Interviewer: The target is the protein GrpE from Bacillaceae: MDENKQQTEEVEQEEVVENPEQEVVEEEAAEMDEVAKLQQEKDETYQRLLRLQADYDNFRRRTQKDRENDRKYKSQSLIEELLPALDNFERALQVEAQDEKYAEGMNMVYKQLKSALEKEGLEEIPAVGEEFDPHMHQAVMQVEDENYESNVVVEELQKGYKLNDRVIRPSMVKVNQ

The starting design is a 74-residue minibinder: QDKIKKRKRILYKLYNAIKRLQKVLDEADDDDDDDDDDADDEKAEILKEIIQLLKQMEDDDDDEEFAELFKAAL

In silico complex, binder last:
Amino acid sequence: MDENKQQTEEVEQEEVVENPEQEVVEEEAAEMDEVAKLQQEKDETYQRLLRLQADYDNFRRRTQKDRENDRKYKSQSLIEELLPALDNFERALQVEAQDEKYAEGMNMVYKQLKSALEKEGLEEIPAVGEEFDPHMHQAVMQVEDENYESNVVVEELQKGYKLNDRVIRPSMVKVNQ
Amino acid sequence: QDKIKKRKRILYKLYNAIKRLQKVLDEADDDDDDDDDDADDEKAEILKEIIQLLKQMEDDDDDEEFAELFKAAL
């Protein structure tokens, strides 16, 4: 019997679509290529999703921080208008008055005003005894004082203030050389 | 003497305005999810009132006259 026909049949399995086994092998290879394409598209889509989620998380955190900052600084321009008046009030408290009840009332009002402003986030900038910091202090004089280290604030000439974390007026100071 | 009575009256108004400000600030701390626009508007109006009252105290004197009125009122 003809053994060449079986060899031809095996070749047809490898080369020709007419053989059902060859056609099944080619279809499986095409399906495996399509699966690989879909897997790559899935992976790329997943990576884009992770990136988008990270971008959203970063945006959300930044937006929340911006809202917190807006709440912190809503009254800034009004508080800045108050600072010269606060300075004048402090100066008036240093002048002794013969009307003890009026002087006591002024001191009480001053303390209550400072307390309310502190609740809004106003803080005095520390000055005497601190190292000079150009972000918080404005040096208007330099002195030589052996009782202080170099570059230390020795006297506060005008109180500085910050509102929460923002310096709204630097302290005017004398600094040791 | 009438200037001293006017200044004591301004001081009393200032004390009351500050107490109202403190109340508004205390109520704002208790509420995270309310309509902040109304509380912020009230706070701003009280601060403007305080600034106005402080200006009224300053406008009645220069620096030397203000100190002298304190001394002379007694």

How does it sit?

Designer: Binder helix 1 lies along the target from D99 to K119, with binder L11 against target Y102, G105, M106 and V109. Helix 2 sets L47, I51 and L54 along target L78, L82, A85 and F89, while helix 3 touches target A92. All structures and outcomes here are a model's predictions, plausible but untested by experiment.

Interviewer: What does Q22T do in the first round?

Designer: Binder Q22, in helix 1, rests against target A116. The change is predicted to be neutral, so the starting design stays. The shorter threonine only grazes target A116 and K119, which suggests that the glutamine's contact contributes little.

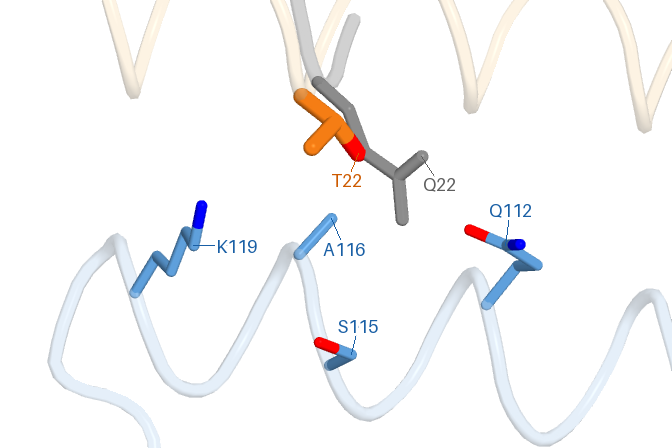
Q22T, with the old side chain in gray, the new one in orange, and target Q112, S115, A116 and K119 in blue. Each close-up shows one of several predicted models, with close polar atoms joined by dashes; a bond that most other predictions lack is treated as absent in the text.

Interviewer: And Q1H?

Designer: Q1, at the binder's tip, has no lasting contact with the target. Histidine is predicted to leave binding about the same and is not kept. The variant's placement is uncertain, but this position probably lies too far from the target to matter.

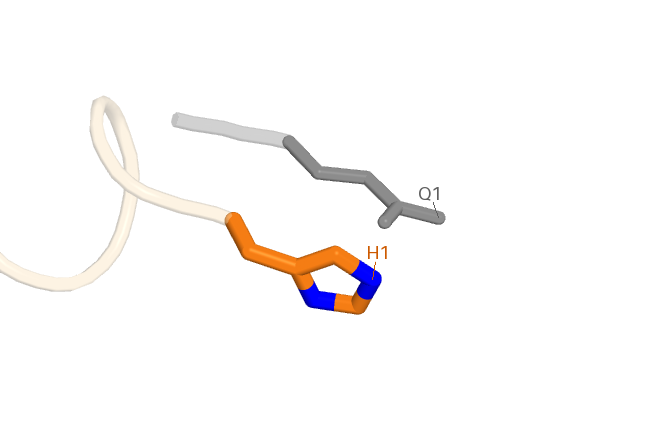
Q1H, with no target residue near enough to draw.

Interviewer: What about I51A in helix 2?

Designer: Binder I51 lies against target L78 and L82. Alanine is predicted to diminish binding. No reliable arrangement emerges, but trimming the side chain to a methyl group probably leaves those hydrophobic leucines poorly covered.

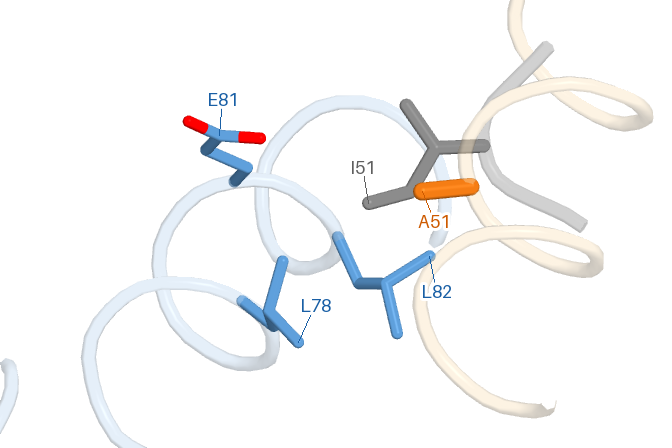
I51A beside target L78, E81 and L82.

Interviewer: How does Y15V fare?

Designer: Binder Y15, in helix 1, leans on target M108 and Q112. This change is predicted to be deleterious. The new contacts are uncertain, though valine may be too short to replace the ring, and its branching near the backbone suits helices poorly.

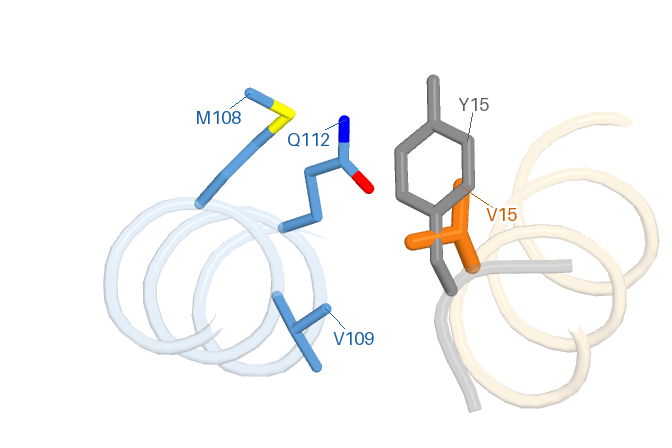
Y15V with target M108, V109 and Q112.

Interviewer: Suppose Y15L, I18F, Q22Y and K48M come together?

Designer: Binder Y15 touches target M108 and Q112, I18 meets target Q112 and L113, Q22 meets target A116, and K48 lies on target L78. The combination is predicted to diminish binding, and its placement is unresolved. The new rings might crowd the interface, but no single change can be blamed.

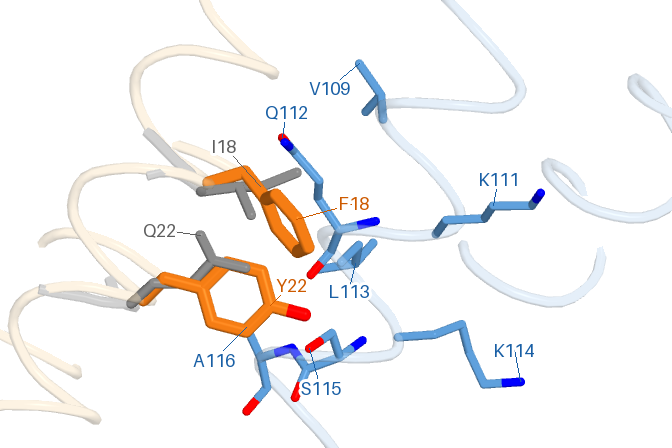
I18F and Q22Y laid onto the earlier design's pose, near target V109, Q112, L113 and A116.

Interviewer: What happens with R7Y?

Designer: Binder R7, early in helix 1, lies against target Y102. Tyrosine is predicted to be deleterious, so the starting design remains the best design so far. There is no dependable pose to inspect, but a flexible, positively charged side chain may suit the target's aromatic ring better than another ring does.

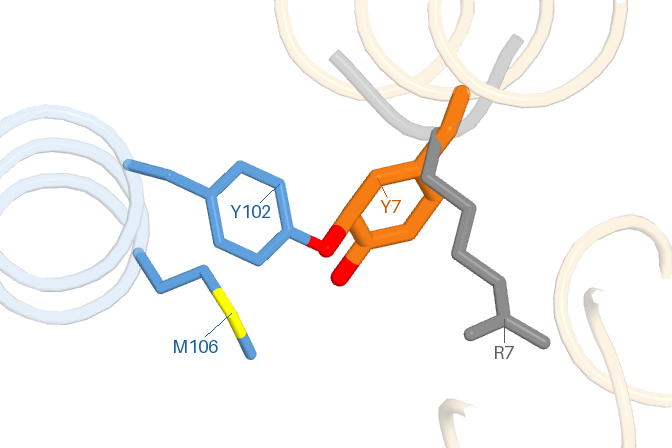
R7Y near target Y102 and M106.

Interviewer: And Q22H?

Designer: This again replaces the glutamine resting on target A116. Histidine is predicted to boost binding and is carried forward. It hydrogen bonds to target Q112, including its backbone, and to K119, while fitting against S115, A116 and K119. A compact ring that can both donate and accept hydrogen bonds plausibly suits this partly polar patch. Elsewhere, binder I51 and L69 gain contact with target E81 and A92 respectively, while binder Y15 loses target Q112.

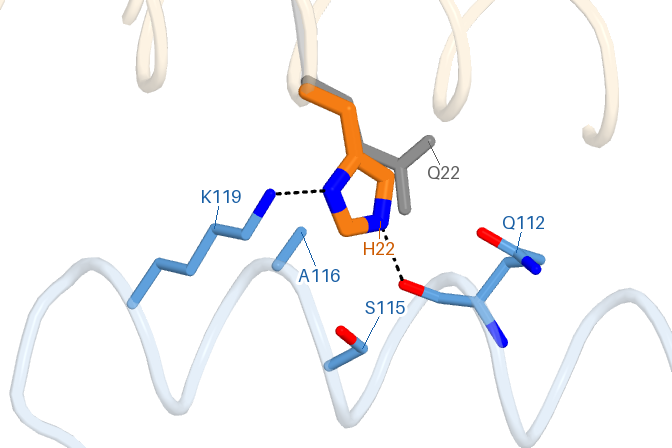
Q22H among target Q112, S115, A116 and K119.

Interviewer: What does H22I do from there?

Designer: Binder H22 has those hydrogen bonds to target Q112 and K119. Isoleucine is predicted to diminish binding, so histidine stays. The variant cannot be placed reliably, but its side chain cannot hydrogen bond, which supports the idea that this site rewards well-placed polar atoms.

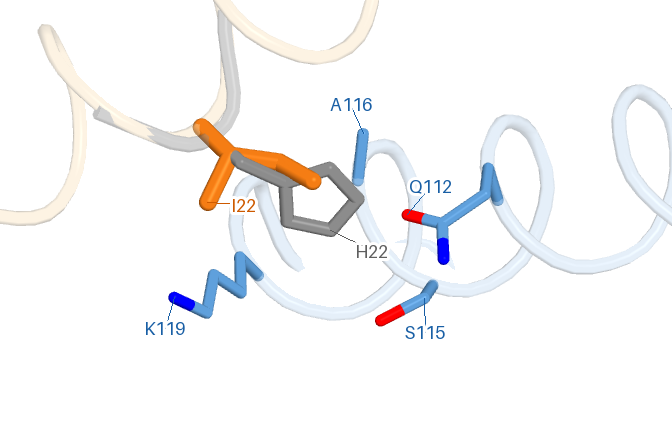
H22I with target Q112, S115, A116 and K119.

Interviewer: How about L54K?

Designer: Binder L54, in helix 2, sits on target A85 and F89. Lysine is predicted to be strongly deleterious. Its contacts are unresolved, but the likely cost is pushing a charge into a hydrophobic patch, away from water.

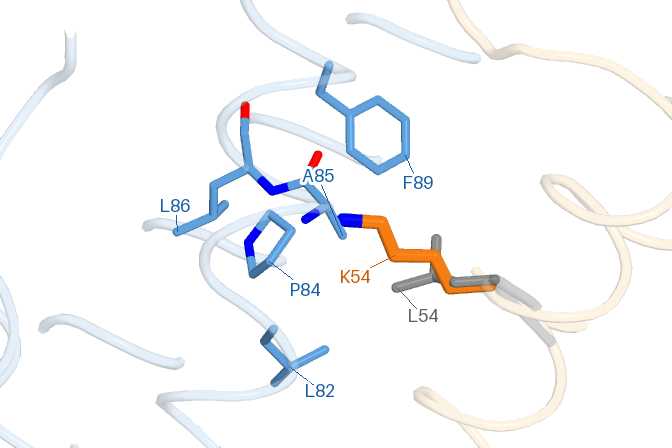
L54K laid onto the earlier design's pose, near target L82, A85, L86 and F89.

Interviewer: And D26Q?

Designer: Binder D26, in helix 1, forms a salt bridge with target K119. The change is predicted to diminish binding. No clear pose results, but glutamine is uncharged, so the lost attraction to the lysine is a reasonable explanation.

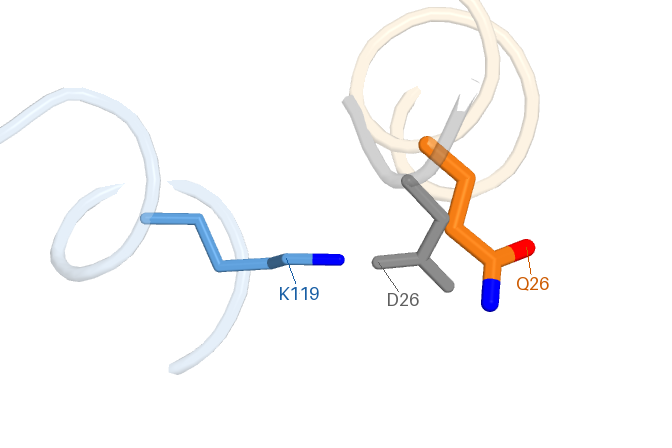
D26Q beside target K119.

Interviewer: What comes of D40E?

Designer: Binder D40, in helix 2, touches target K74 and forms a salt bridge with it. Glutamate is predicted to be beneficial and joins H22 in the best design so far. Yet it only brushes target R71 and S75, and binder L69 loses its contact with target A92. The contacts do not explain this gain.

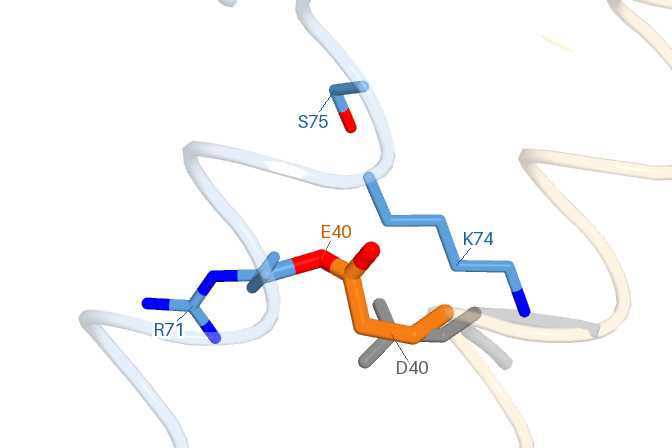
D40E with target R71, K74 and S75.

Interviewer: What about L11I?

Designer: Binder L11 nestles among target Y102, G105, M106 and V109. Isoleucine is predicted to diminish binding sharply. The variant's geometry is uncertain, but the two side chains are equal in size and similarly hydrophobic, so shape is the likely issue. Isoleucine branches closer to the backbone and may not fit the hollow over target G105.

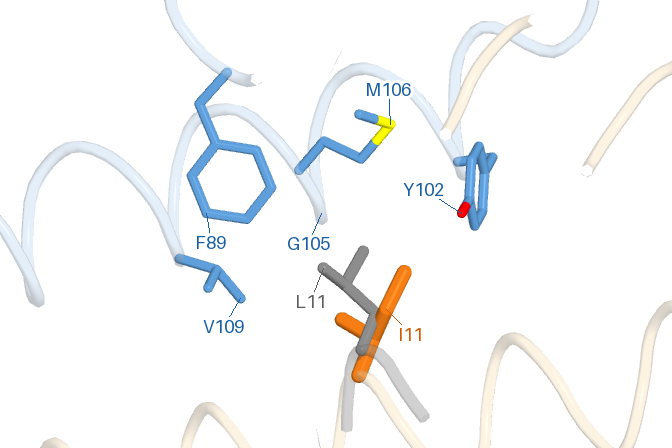
L11I among target F89, Y102, G105, M106 and V109.

Interviewer: And K43R?

Designer: Binder K43, in helix 2, lies against target E120 in a salt bridge. Arginine is predicted to be highly deleterious, and no trustworthy placement emerges. Since the positive charge is preserved, the trouble may be that arginine's broad, flat end cannot fit where lysine's small amino group does.

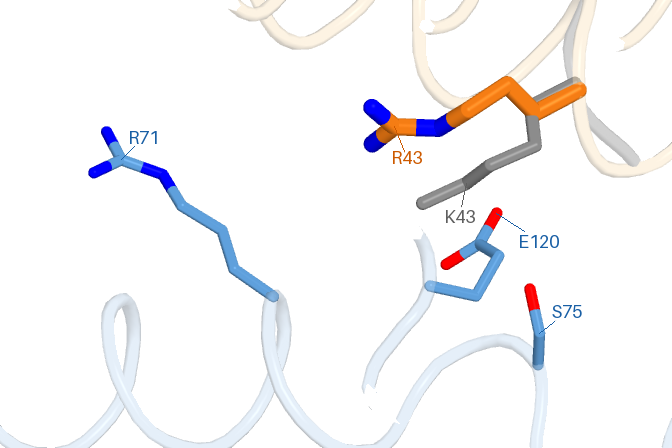
K43R near target R71, S75 and E120.

Interviewer: How does the round with L25Q go?

Designer: Binder L25, in helix 1, touches target A116 and K119. Glutamine is predicted to boost binding and is kept. It preserves those contacts and adds hydrogen bonds to target E120 and the backbone of A116. An amide probably suits this polar edge better than leucine does, even though binder H22 loses its hold on target K119 and binder F66 leaves target Y102.

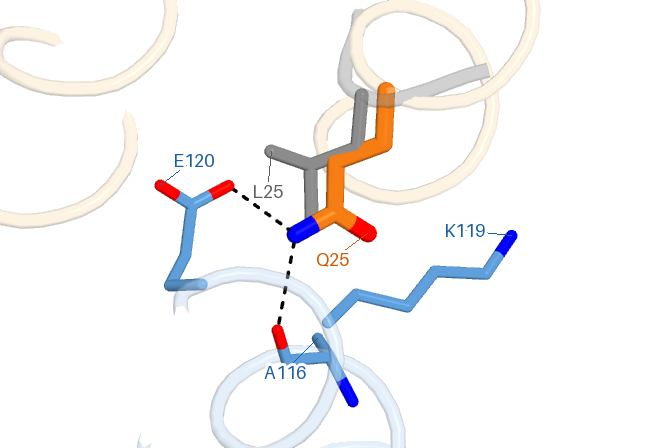
L25Q beside target A116, K119 and E120.

Interviewer: What does D37R do?

Designer: Binder D37, in helix 2, makes a salt bridge with target R67. Reversing the charge is predicted to be neutral, so aspartate stays. The arginine finds no stable partner, which suggests that the bridge is worth little here, perhaps because it is exposed to water.

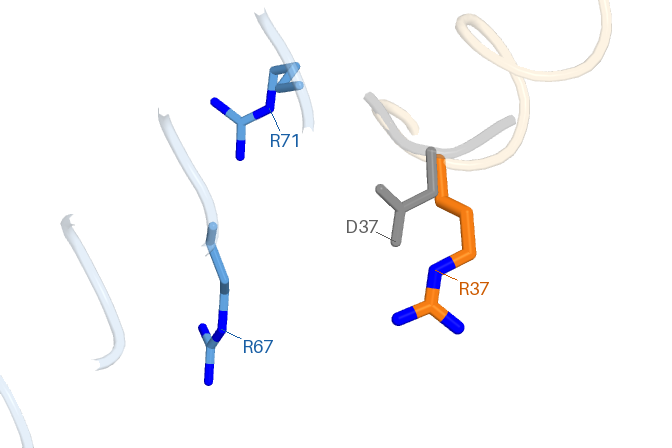
D37R with target R67 and R71.

Interviewer: And Y15F, D36E, A44Y and L47W together?

Designer: Binder Y15 now rests on target M108 and V109. In helix 2, D36 grazes target R71, A44 grazes target S75 and L78, and L47 sits on target L78. The set is predicted to leave binding about the same and is not adopted. F15 keeps the tyrosine's contacts, E36 has no steady partner, Y44 meets target K74 and L78, and W47 reaches target L82, L113, A116, L117 and E120. Binder I50 loses target L113. Gains and losses may cancel, but the wider contact brings no clear advantage.

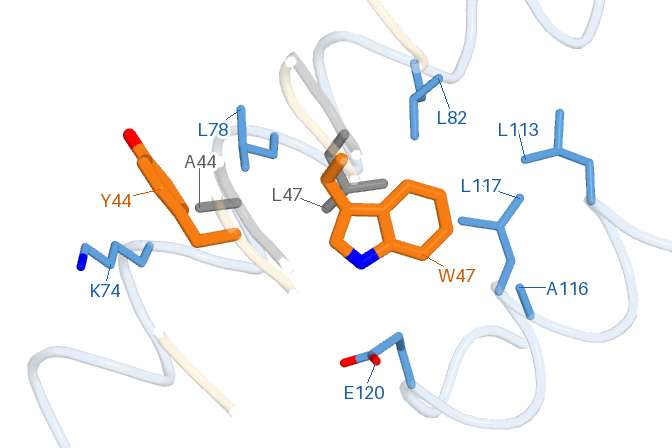
L47W and A44Y with target K74, L78, L82, L113, A116, L117 and E120.

Interviewer: What about I4R, K19M, A28L and A44L?

Designer: In helix 1, I4 only skims target D99, while K19 and A28 have no steady contact. Binder A44 lightly touches target S75 and L78. Together the changes are predicted to be beneficial, and all are kept. R4 forms a salt bridge with target D99, M19 lies on target Q112, L28 stays free, and L44 fits against target R71, K74, S75 and L78. The binder also shifts: H22 regains target K119 and E40 moves away from the like charge of target E120, while D41 loses its bridge to target K74 and I50 leaves target L113. Better packing and charge pairing may both help, but no change can take the credit alone.

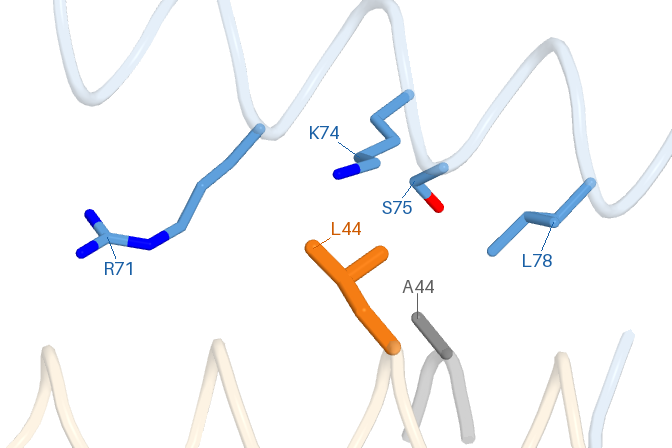
A44L among target R71, K74, S75 and L78.

Interviewer: Which design is best overall?

Designer: The one carrying I4R, K19M, Q22H, L25Q, A28L, D40E and A44L. It is predicted to bind far better than the start, and its interface is modelled with confidence. Its sequence is: QDKRKKRKRILYKLYNAIMRLHKVQDELDDDDDDDDDDAEDEKLEILKEIIQLLKQMEDDDDDEEFAELFKAAL

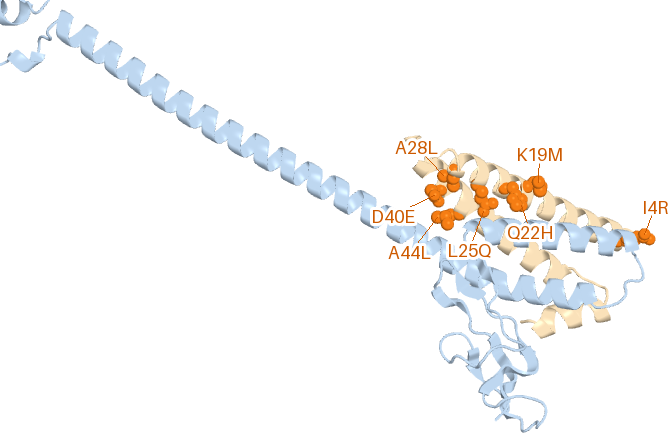
The final complex, with the target in pale blue, the binder in pale orange and the side chains that differ from the start as orange spheres.

Interviewer: So what does this target want from a binder?

Designer: The predictions favor a closely fitted hydrophobic center: binder L11 against target Y102, G105, M106 and V109, I51 on target L78 and L82, and L54 on target A85 and F89. They also favor keeping binder R7 beside target Y102, and probably an aromatic ring at binder position 15.

Around target Q112, A116, K119 and E120 they favor polar partners, with binder H22 and Q25 supplying hydrogen bonds and D26 and K43 supplying salt bridges. Binder R4, M19 and L44 extend the interface, though they are supported only as part of a group, and E40 is preferred for no evident reason.

They argue against shrinking binder I51, putting a charge at 54 or removing the charge at 26. They also warn against assuming that a similar side chain will serve, since isoleucine at 11 and arginine at 43 both carry large predicted costs.